Researcher: The binder covers a β-sheet face of the iron-sulfur cluster assembly protein CyaY from Burkholderiaceae, along with a short helix and nearby loops. It is a nanobody, and both chains are numbered sequentially, without an antibody scheme.

Target: MTETEFLQQVKVLFDAIGEHIEAKEADLDVLAHGAVLEIENDDGQKVIVNQQASMNEVWLASREGGYHFKFADGTWVNTRDGADFWVYLERALALLTA

Starting binder: QVQLQESGGGLVAAGGSLRLSCAASGNISDLLLMGWYRQAPGKERELVASITNDGYTYYADSVKGRFTISRDNAKNTVYLAMASLKPEDTAVYYCAAAGLESLLGEITDPALWAYWGQGTQVTVSS

Co-folded model of the target and the binder:
């Protein structure tokens, strides 16, 4: 995967995350700046999604921990267990809405 | 406030091995990432290896297959096992750490790492 292809897929993912959060109508704020997308609740707790272009990965971080994803076969999958990014994102967002 | 203490540097012949240690103390509960940077004379600091609190590792291409990073969470200590050392590995090696708020960019950018040790010299003789 070229760096250009990686960055294109990251943009698609970040746009999709923003639309997903907006559609949830949860009390969550989304701030996108450059390679980083921050999701925050009213208590100041955060989930961070960032790109790691040097590794061709997207990282997801929350108070639960850090997780790493690569783009394979049209989807973002966890580099350790192969699970879908969106499963991990929903789990992280549940920490903010609980 | 986090404090990082490196140890294990020294002089070693080419082809030899060293093991660096970095112990973290203070308010360490928020750390997500620890790693090793190195700076050779006349060069910029470069990320050598990193490890997350759950064990996910990264290695620079120049050290893949020769260096191994590991973490003992009970001791809050990160290790860098360096094998097949070459003269070009000669540098000051710095332990670094980052929390959630520091992950607002690339881990290869030294500016994103909030905490740094004092450095330990590794010298590889030909």
């Amino acid at each position: 995967m070229t760096e250009t292809e990686f960055l294109q897929q990251v943009k698609v993912l970040f746009d999709a995350i923003g639309e997903h959060i907006e559609a949830k109508e949860a009390d969550l704020d989304v701030l996108a700046h450059g390679a980083v997308l921050e999701i925050e609740n009213d208590d100041g707790q955060k989930v961070i999604v960032n790109q790691q272009a040097s590794m061709n990965e997207v990282w997801l971080a929350s108070r639960e921990g850090g997780y790493h994803f690569k783009f394979a076969d049209g989807t973002w999958v966890n580099t350790r267990d192969g699970a879908d990014f969106w499963v991990y994102l929903e789990r992280a967002l549940a920490l903010l809405t609980a | 406030q986090v404090q990082l203490q490196e140890s294990g540097g020294g002089l070693v012949a080419a082809g030899g091995s060293l093991r660096l240690s970095c112990a973290a103390s203070g308010n360490i509960s928020d750390l997500l990432l620890m790693g090793w940077y190195r700076q050779a004379p006349g060069k910029e600091r470069e990320l050598v290896a990193s490890i997350t609190n759950d064990g996910y590792t990264y290695y620079a291409d120049s050290v893949k297959g020769r260096f191994t990073i590991s973490r003992d969470n009970a001791k809050n200590t990160v290790y860098l096992a360096m094998a097949s050392l070459k003269p070009e590995d000669t540098a000051v090696y710095y332990c670094a750490a980052a929390g959630l708020e520091s992950l607002l960019g690339e881990i290869t950018d030294p500016a994103l790492w909030a905490y740094w040790g004092q450095g330990t010299q590794v010298t590889v003789s030909s």

Modeller: Every structure and binding effect here is computed, not measured. The binder's CDR2 lies against target E57, H68, T79 and R80, while CDR3 crosses the sheet to the helix at A53 and S54.

Researcher: Can you tell me whether E106M, in CDR3, makes a weaker or a stronger binder?

Modeller: Far weaker, by prediction. The glutamate rests against target Q52 and A53 and hydrogen-bonds to S54 and the A53 backbone. With methionine there is no reliable bound structure, perhaps because it lacks the oxygens that suit this polar helix.

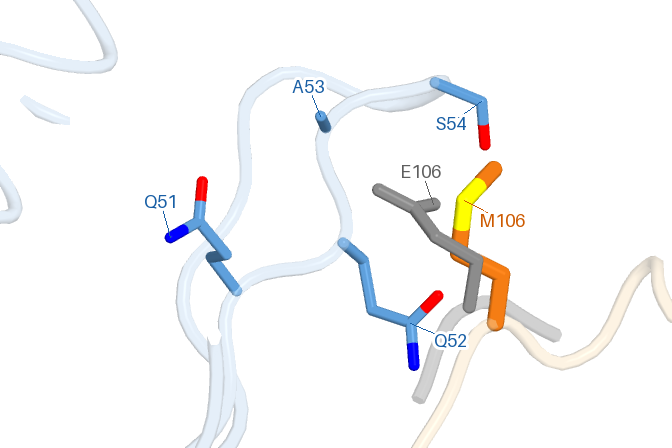
E106M near target Q52, A53 and S54, with the old side chain gray, the new one orange and target residues blue. Dashes in these pictures mark polar contacts in a single prediction; the text counts only contacts that most of the models share.

Researcher: How would you tag L103I in CDR3: better, worse or tie?

Modeller: A predicted tie. The leucine's backbone hydrogen bond to target N50 goes, and isoleucine only grazes I48 and N50. Binder Y56 also loses its bond to target T79, so both bonds seem dispensable here.

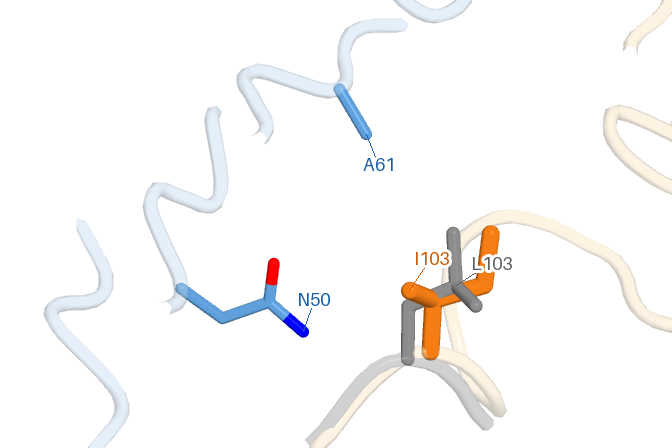
L103I near target N50 and A61.

Researcher: Would L100M, also in CDR3, count as affinity-maturing?

Modeller: No, predicted affinity stays flat. Leucine sits on target I48 and A61, and methionine extends to K46 and S62 too. That flexible reach brings no net gain, and binder Y56 again lets go of target T79.

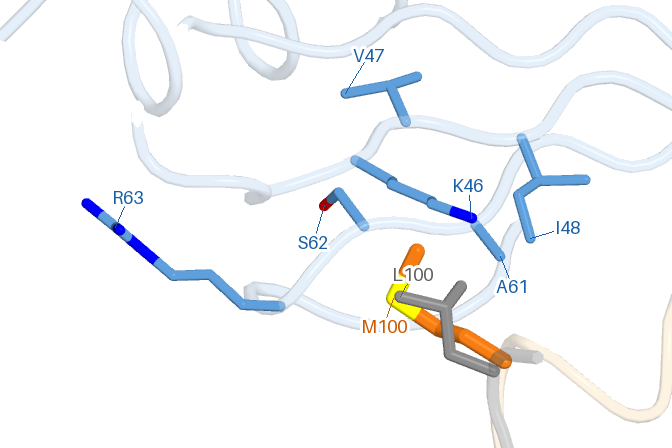
L100M near target K46, I48, A61 and S62.

Researcher: Suppose L103R is introduced. What happens to binding?

Modeller: Probably little change, the model says. Arginine gives up the backbone bond to target N50 and merely brushes I48, W59, A61 and G66. Binder E106 loses its bond to target S54. The new charge seems tolerated but finds no partner.

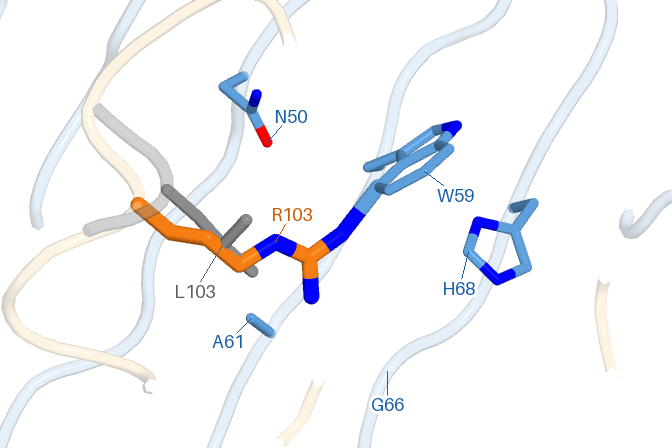
L103R near target N50, W59, A61 and G66.

Researcher: Would L33Y+D54S+L103T be preferred over the parent sequence?

Modeller: No, the parent is predicted to bind better. In CDR1, Y33 gains packing on target W59, and binder T103 keeps the N50 bond. In CDR2, serine meets target Y67 and keeps the backbone bond to R80, but forfeits aspartate's salt bridge. Binder T52 and G55 gain bonds, while Y56 loses those to target E57 and T79. The missing charge is a suspect, though this variant cannot isolate it.

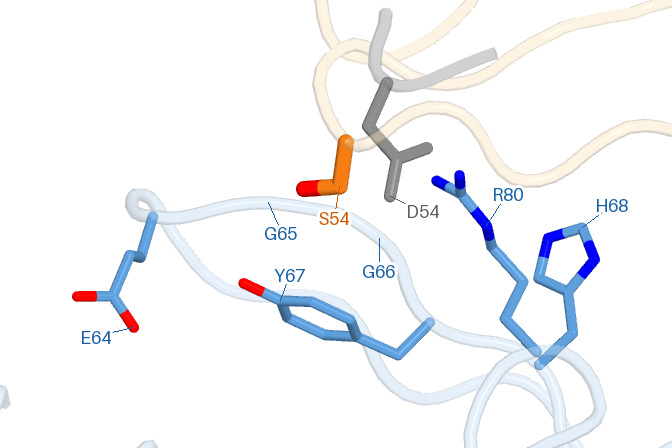
D54S near target G66, Y67 and R80.

Researcher: Does Y58W+L100Y+G105L make the binder weaker or stronger?

Modeller: Neither, just equivalent in the prediction. CDR2 position 58 still rests on target M55, and CDR3 position 105 keeps its backbone bonds to N50 and Q52. Binder Y100 trades target I48 for S62 and R63 while retaining A61, and binder I107 stops packing on Q52. Gains and losses may cancel.

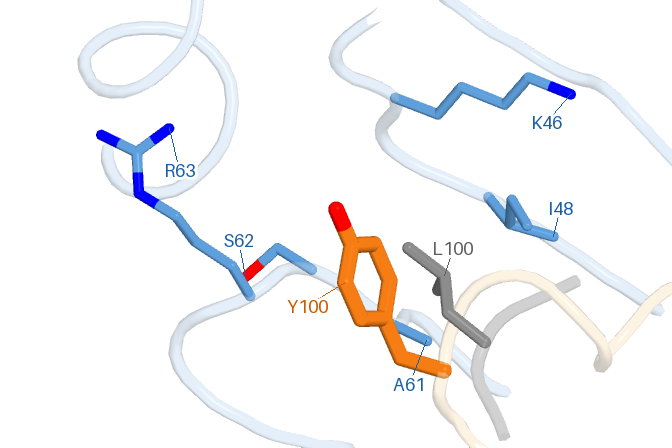
L100Y near target I48, A61, S62 and R63.

Researcher: Is L100W better, worse or a tie?

Modeller: Better, as modelled, so it enters the parent sequence. Tryptophan keeps leucine's contacts with target I48 and A61 and adds K46, S62 and R63. Its broad, rigid ring probably suits this patch because it spans both I48 and R63, which neither methionine nor tyrosine manages.

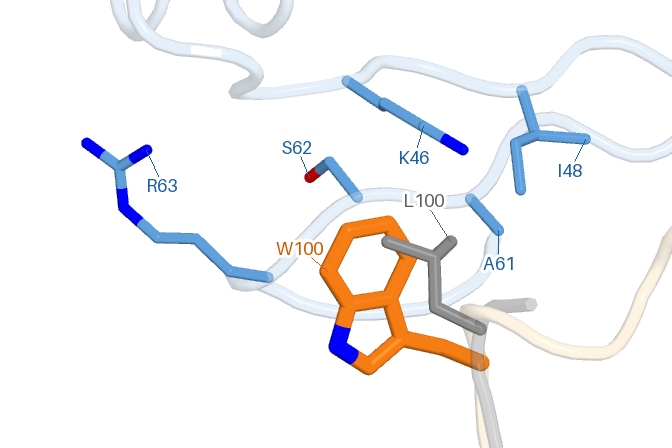
L100W near target K46, I48, A61, S62 and R63.

Researcher: Would L104V, in CDR3, mature affinity?

Modeller: No, computed affinity holds level. Leucine lies against target E38 and I48, whereas the shorter valine meets V36. One nonpolar contact apparently stands in for another.

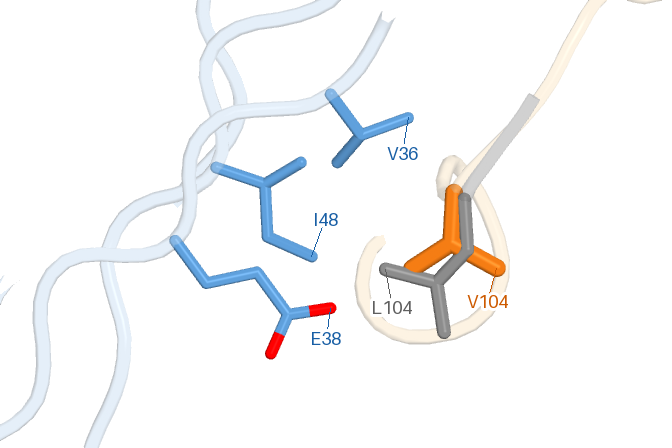
L104V near target V36, E38 and I48.

Researcher: What happens to binding if G55D+Y58F+E106P goes in?

Modeller: It is expected to weaken. Binder position 55 only skims target R80 either way, and F58 still rests on M55. Proline loses glutamate's packing and its bond to the target A53 backbone, leaving a faint touch on Q52. That is the likeliest cause, given E106M, but the substitutions come together.

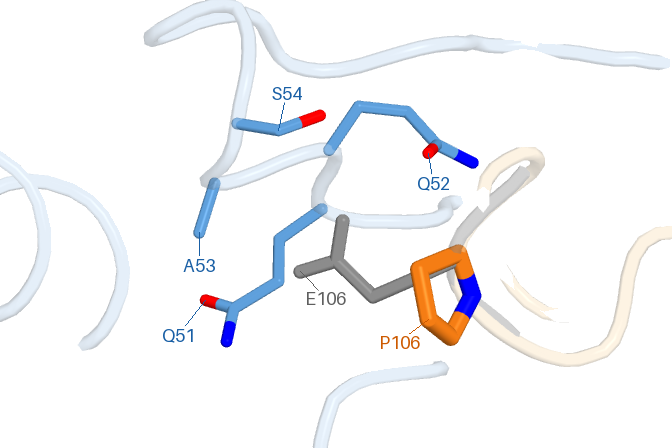
E106P near target Q52, A53 and S54.

Researcher: Is L32Y+L103I+G105T preferred over the parent sequence?

Modeller: Yes, it is predicted to bind better and becomes the parent. In CDR1, leucine packs only on target G66, while tyrosine adds W59 and a hydrogen bond to H68. Binder T105 preserves the backbone bonds to N50 and Q52, and I103 exchanges its N50 bond for glancing contacts. Tyrosine offers a plausible explanation, but cannot take sole credit.

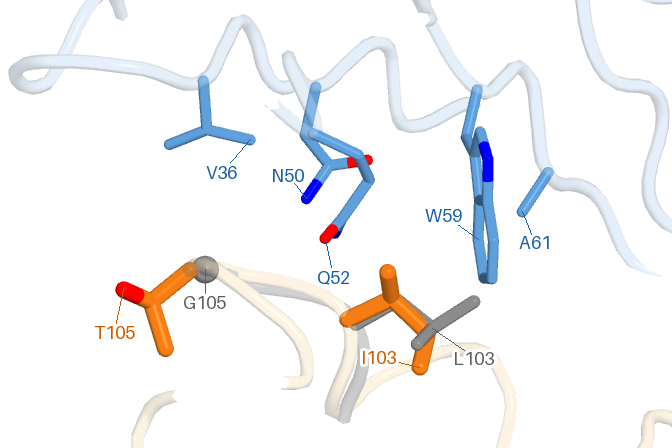
L103I and G105T near target N50, Q52 and W59.

Researcher: Does D54S by itself give a weaker or a stronger binder?

Modeller: A weaker one, by prediction. The backbone bond to target R80 survives, but the salt bridge goes, and binder Y56 again loses its bonds to E57 and T79. New contacts from binder L33, G55 and I103 do not compensate. Aspartate may both pair with R80 and keep Y56 seated.

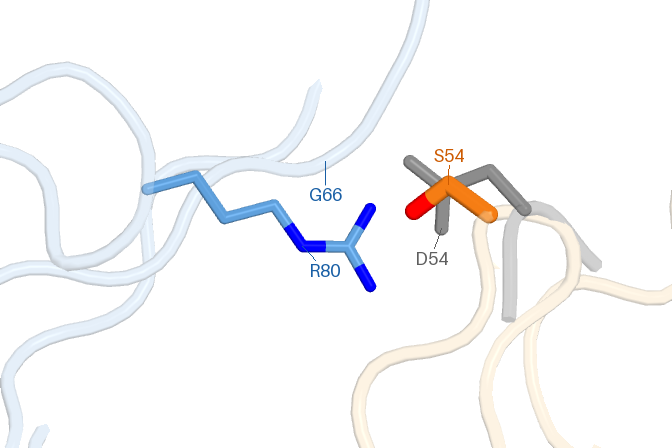
D54S near target G66 and R80.

Researcher: Which tag fits D54E+Y56R+T105A: better, worse or tie?

Modeller: Worse, by a large predicted margin. No dependable complex emerges, so I can only reason from the parent. Binder Y56 lies on target E57, H68, T79 and R80, and arginine would replace that ring with a positive charge near R80. Glutamate lengthens the salt-bridging side chain, and alanine trims position 105. Their separate effects are unknown.

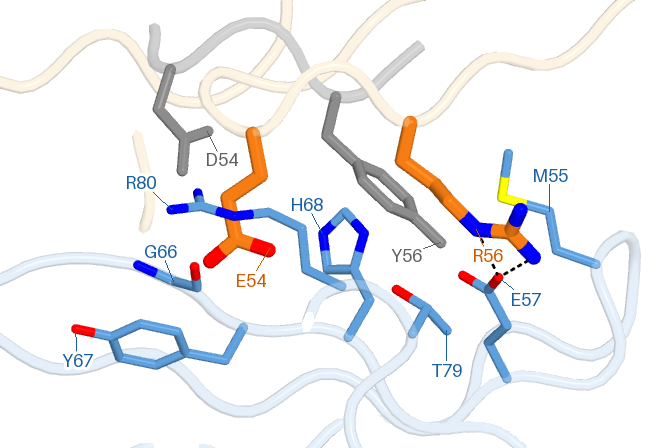
Y56R and D54E near target E57, H68, T79 and R80.

Researcher: Would D54E+Y56N+E101R be affinity-maturing?

Modeller: No, it sharply erodes predicted affinity, and the binder's placement is again uncertain. Binder E101 in CDR3 scarcely reaches target I48 in the parent, so suspicion falls on CDR2. Asparagine is probably too small to replace the tyrosine ring, but D54E, shared with the previous variant, could also be responsible.

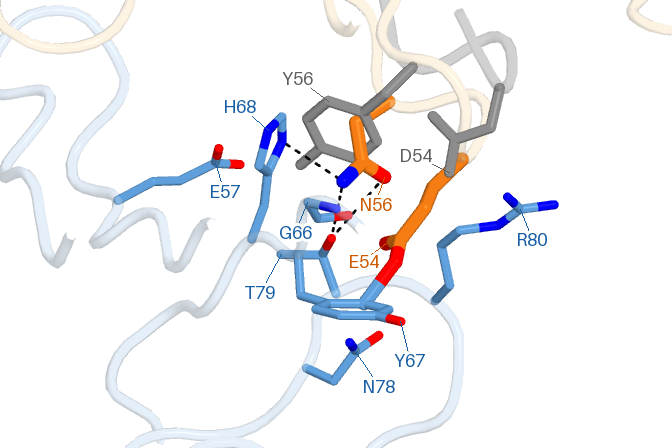
Y56N and D54E near target E57, H68, T79 and R80.

Researcher: Suppose I103L is introduced. How does binding respond?

Modeller: It likely improves, by the model, and this reversion is carried forward. Where isoleucine only grazes the sheet, leucine restores the backbone bond to target N50 and packs on W59. Binder Y56 also reaches W59, although L104 leaves target I48 and E106 loses a bond to S54. These two side chains tie in the starting binder, so the preference probably depends on the substitutions now around them.

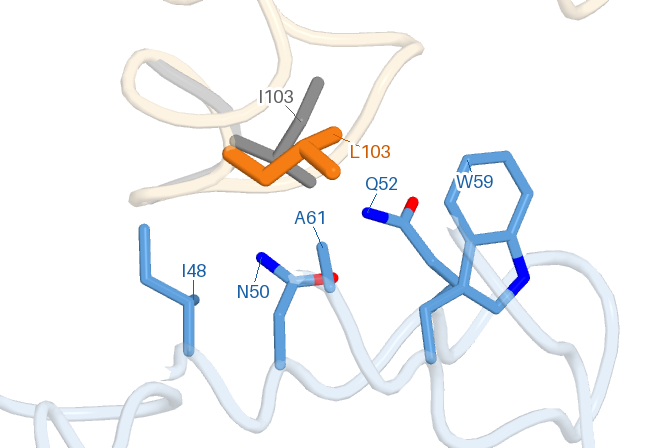
I103L near target I48, N50 and W59.

Researcher: Would Y58V+T105N+I107M be preferred over the parent sequence?

Modeller: No, the parent is predicted to bind far better, and the variant yields no trustworthy complex. In the parent, binder Y58 covers target M55, T105 and I107 bond through their backbones to Q52, and I107 packs on Q52 and W59. Losing the ring or reshaping this stretch of CDR3 could each be costly.

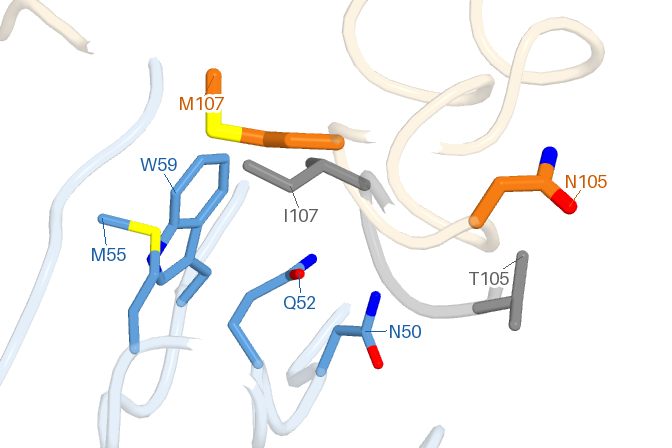
I107M and T105N near target N50, Q52, M55 and W59.

Researcher: Does L104E leave the binder weaker or stronger?

Modeller: Weaker, as computed. Leucine packs against target E38, and glutamate puts a negative charge beside that acid. Repulsion is the likely reason, consistent with uncharged valine being tolerated.

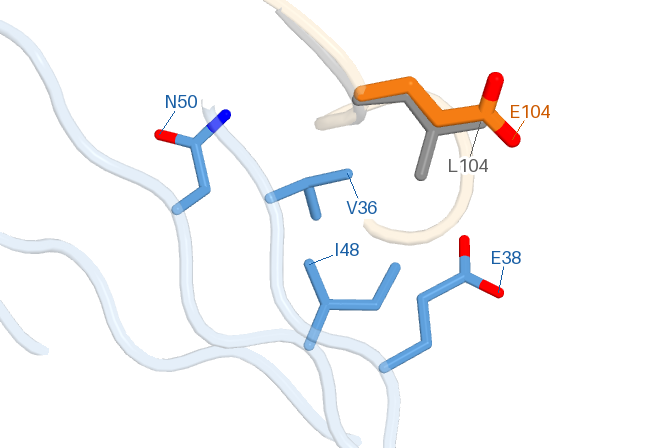
L104E near target V36, E38 and I48.

Researcher: Which design comes out best overall?

Modeller: The one carrying L32Y+L100W+G105T. It has a confidently modelled interface and is predicted to bind far better than the start.

Final binder: QVQLQESGGGLVAAGGSLRLSCAASGNISDLYLMGWYRQAPGKERELVASITNDGYTYYADSVKGRFTISRDNAKNTVYLAMASLKPEDTAVYYCAAAGWESLLTEITDPALWAYWGQGTQVTVSS

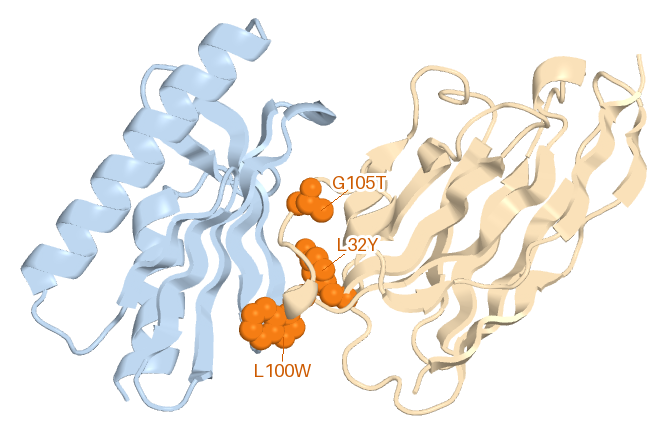
The final complex, with the target pale blue, the binder pale orange and the side chains of L32Y, L100W and G105T as orange spheres.

Researcher: What does this target want from a binder?

Modeller: The predictions favor tryptophan at binder position 100, spanning target I48 to R63, aspartate at 54 to pair with R80, and glutamate at 106 against the short helix. They favor Y32 and T105 as a pair, with L103 alongside, giving packing on target W59 and backbone bonds to N50 and Q52. Binder Y56, I107 and an aromatic at 58 look worth keeping, though that evidence comes only from combined substitutions. Position 104 suits a nonpolar side chain. Avoid an acid there, beside target E38, and avoid removing the carboxylates at binder positions 54 and 106.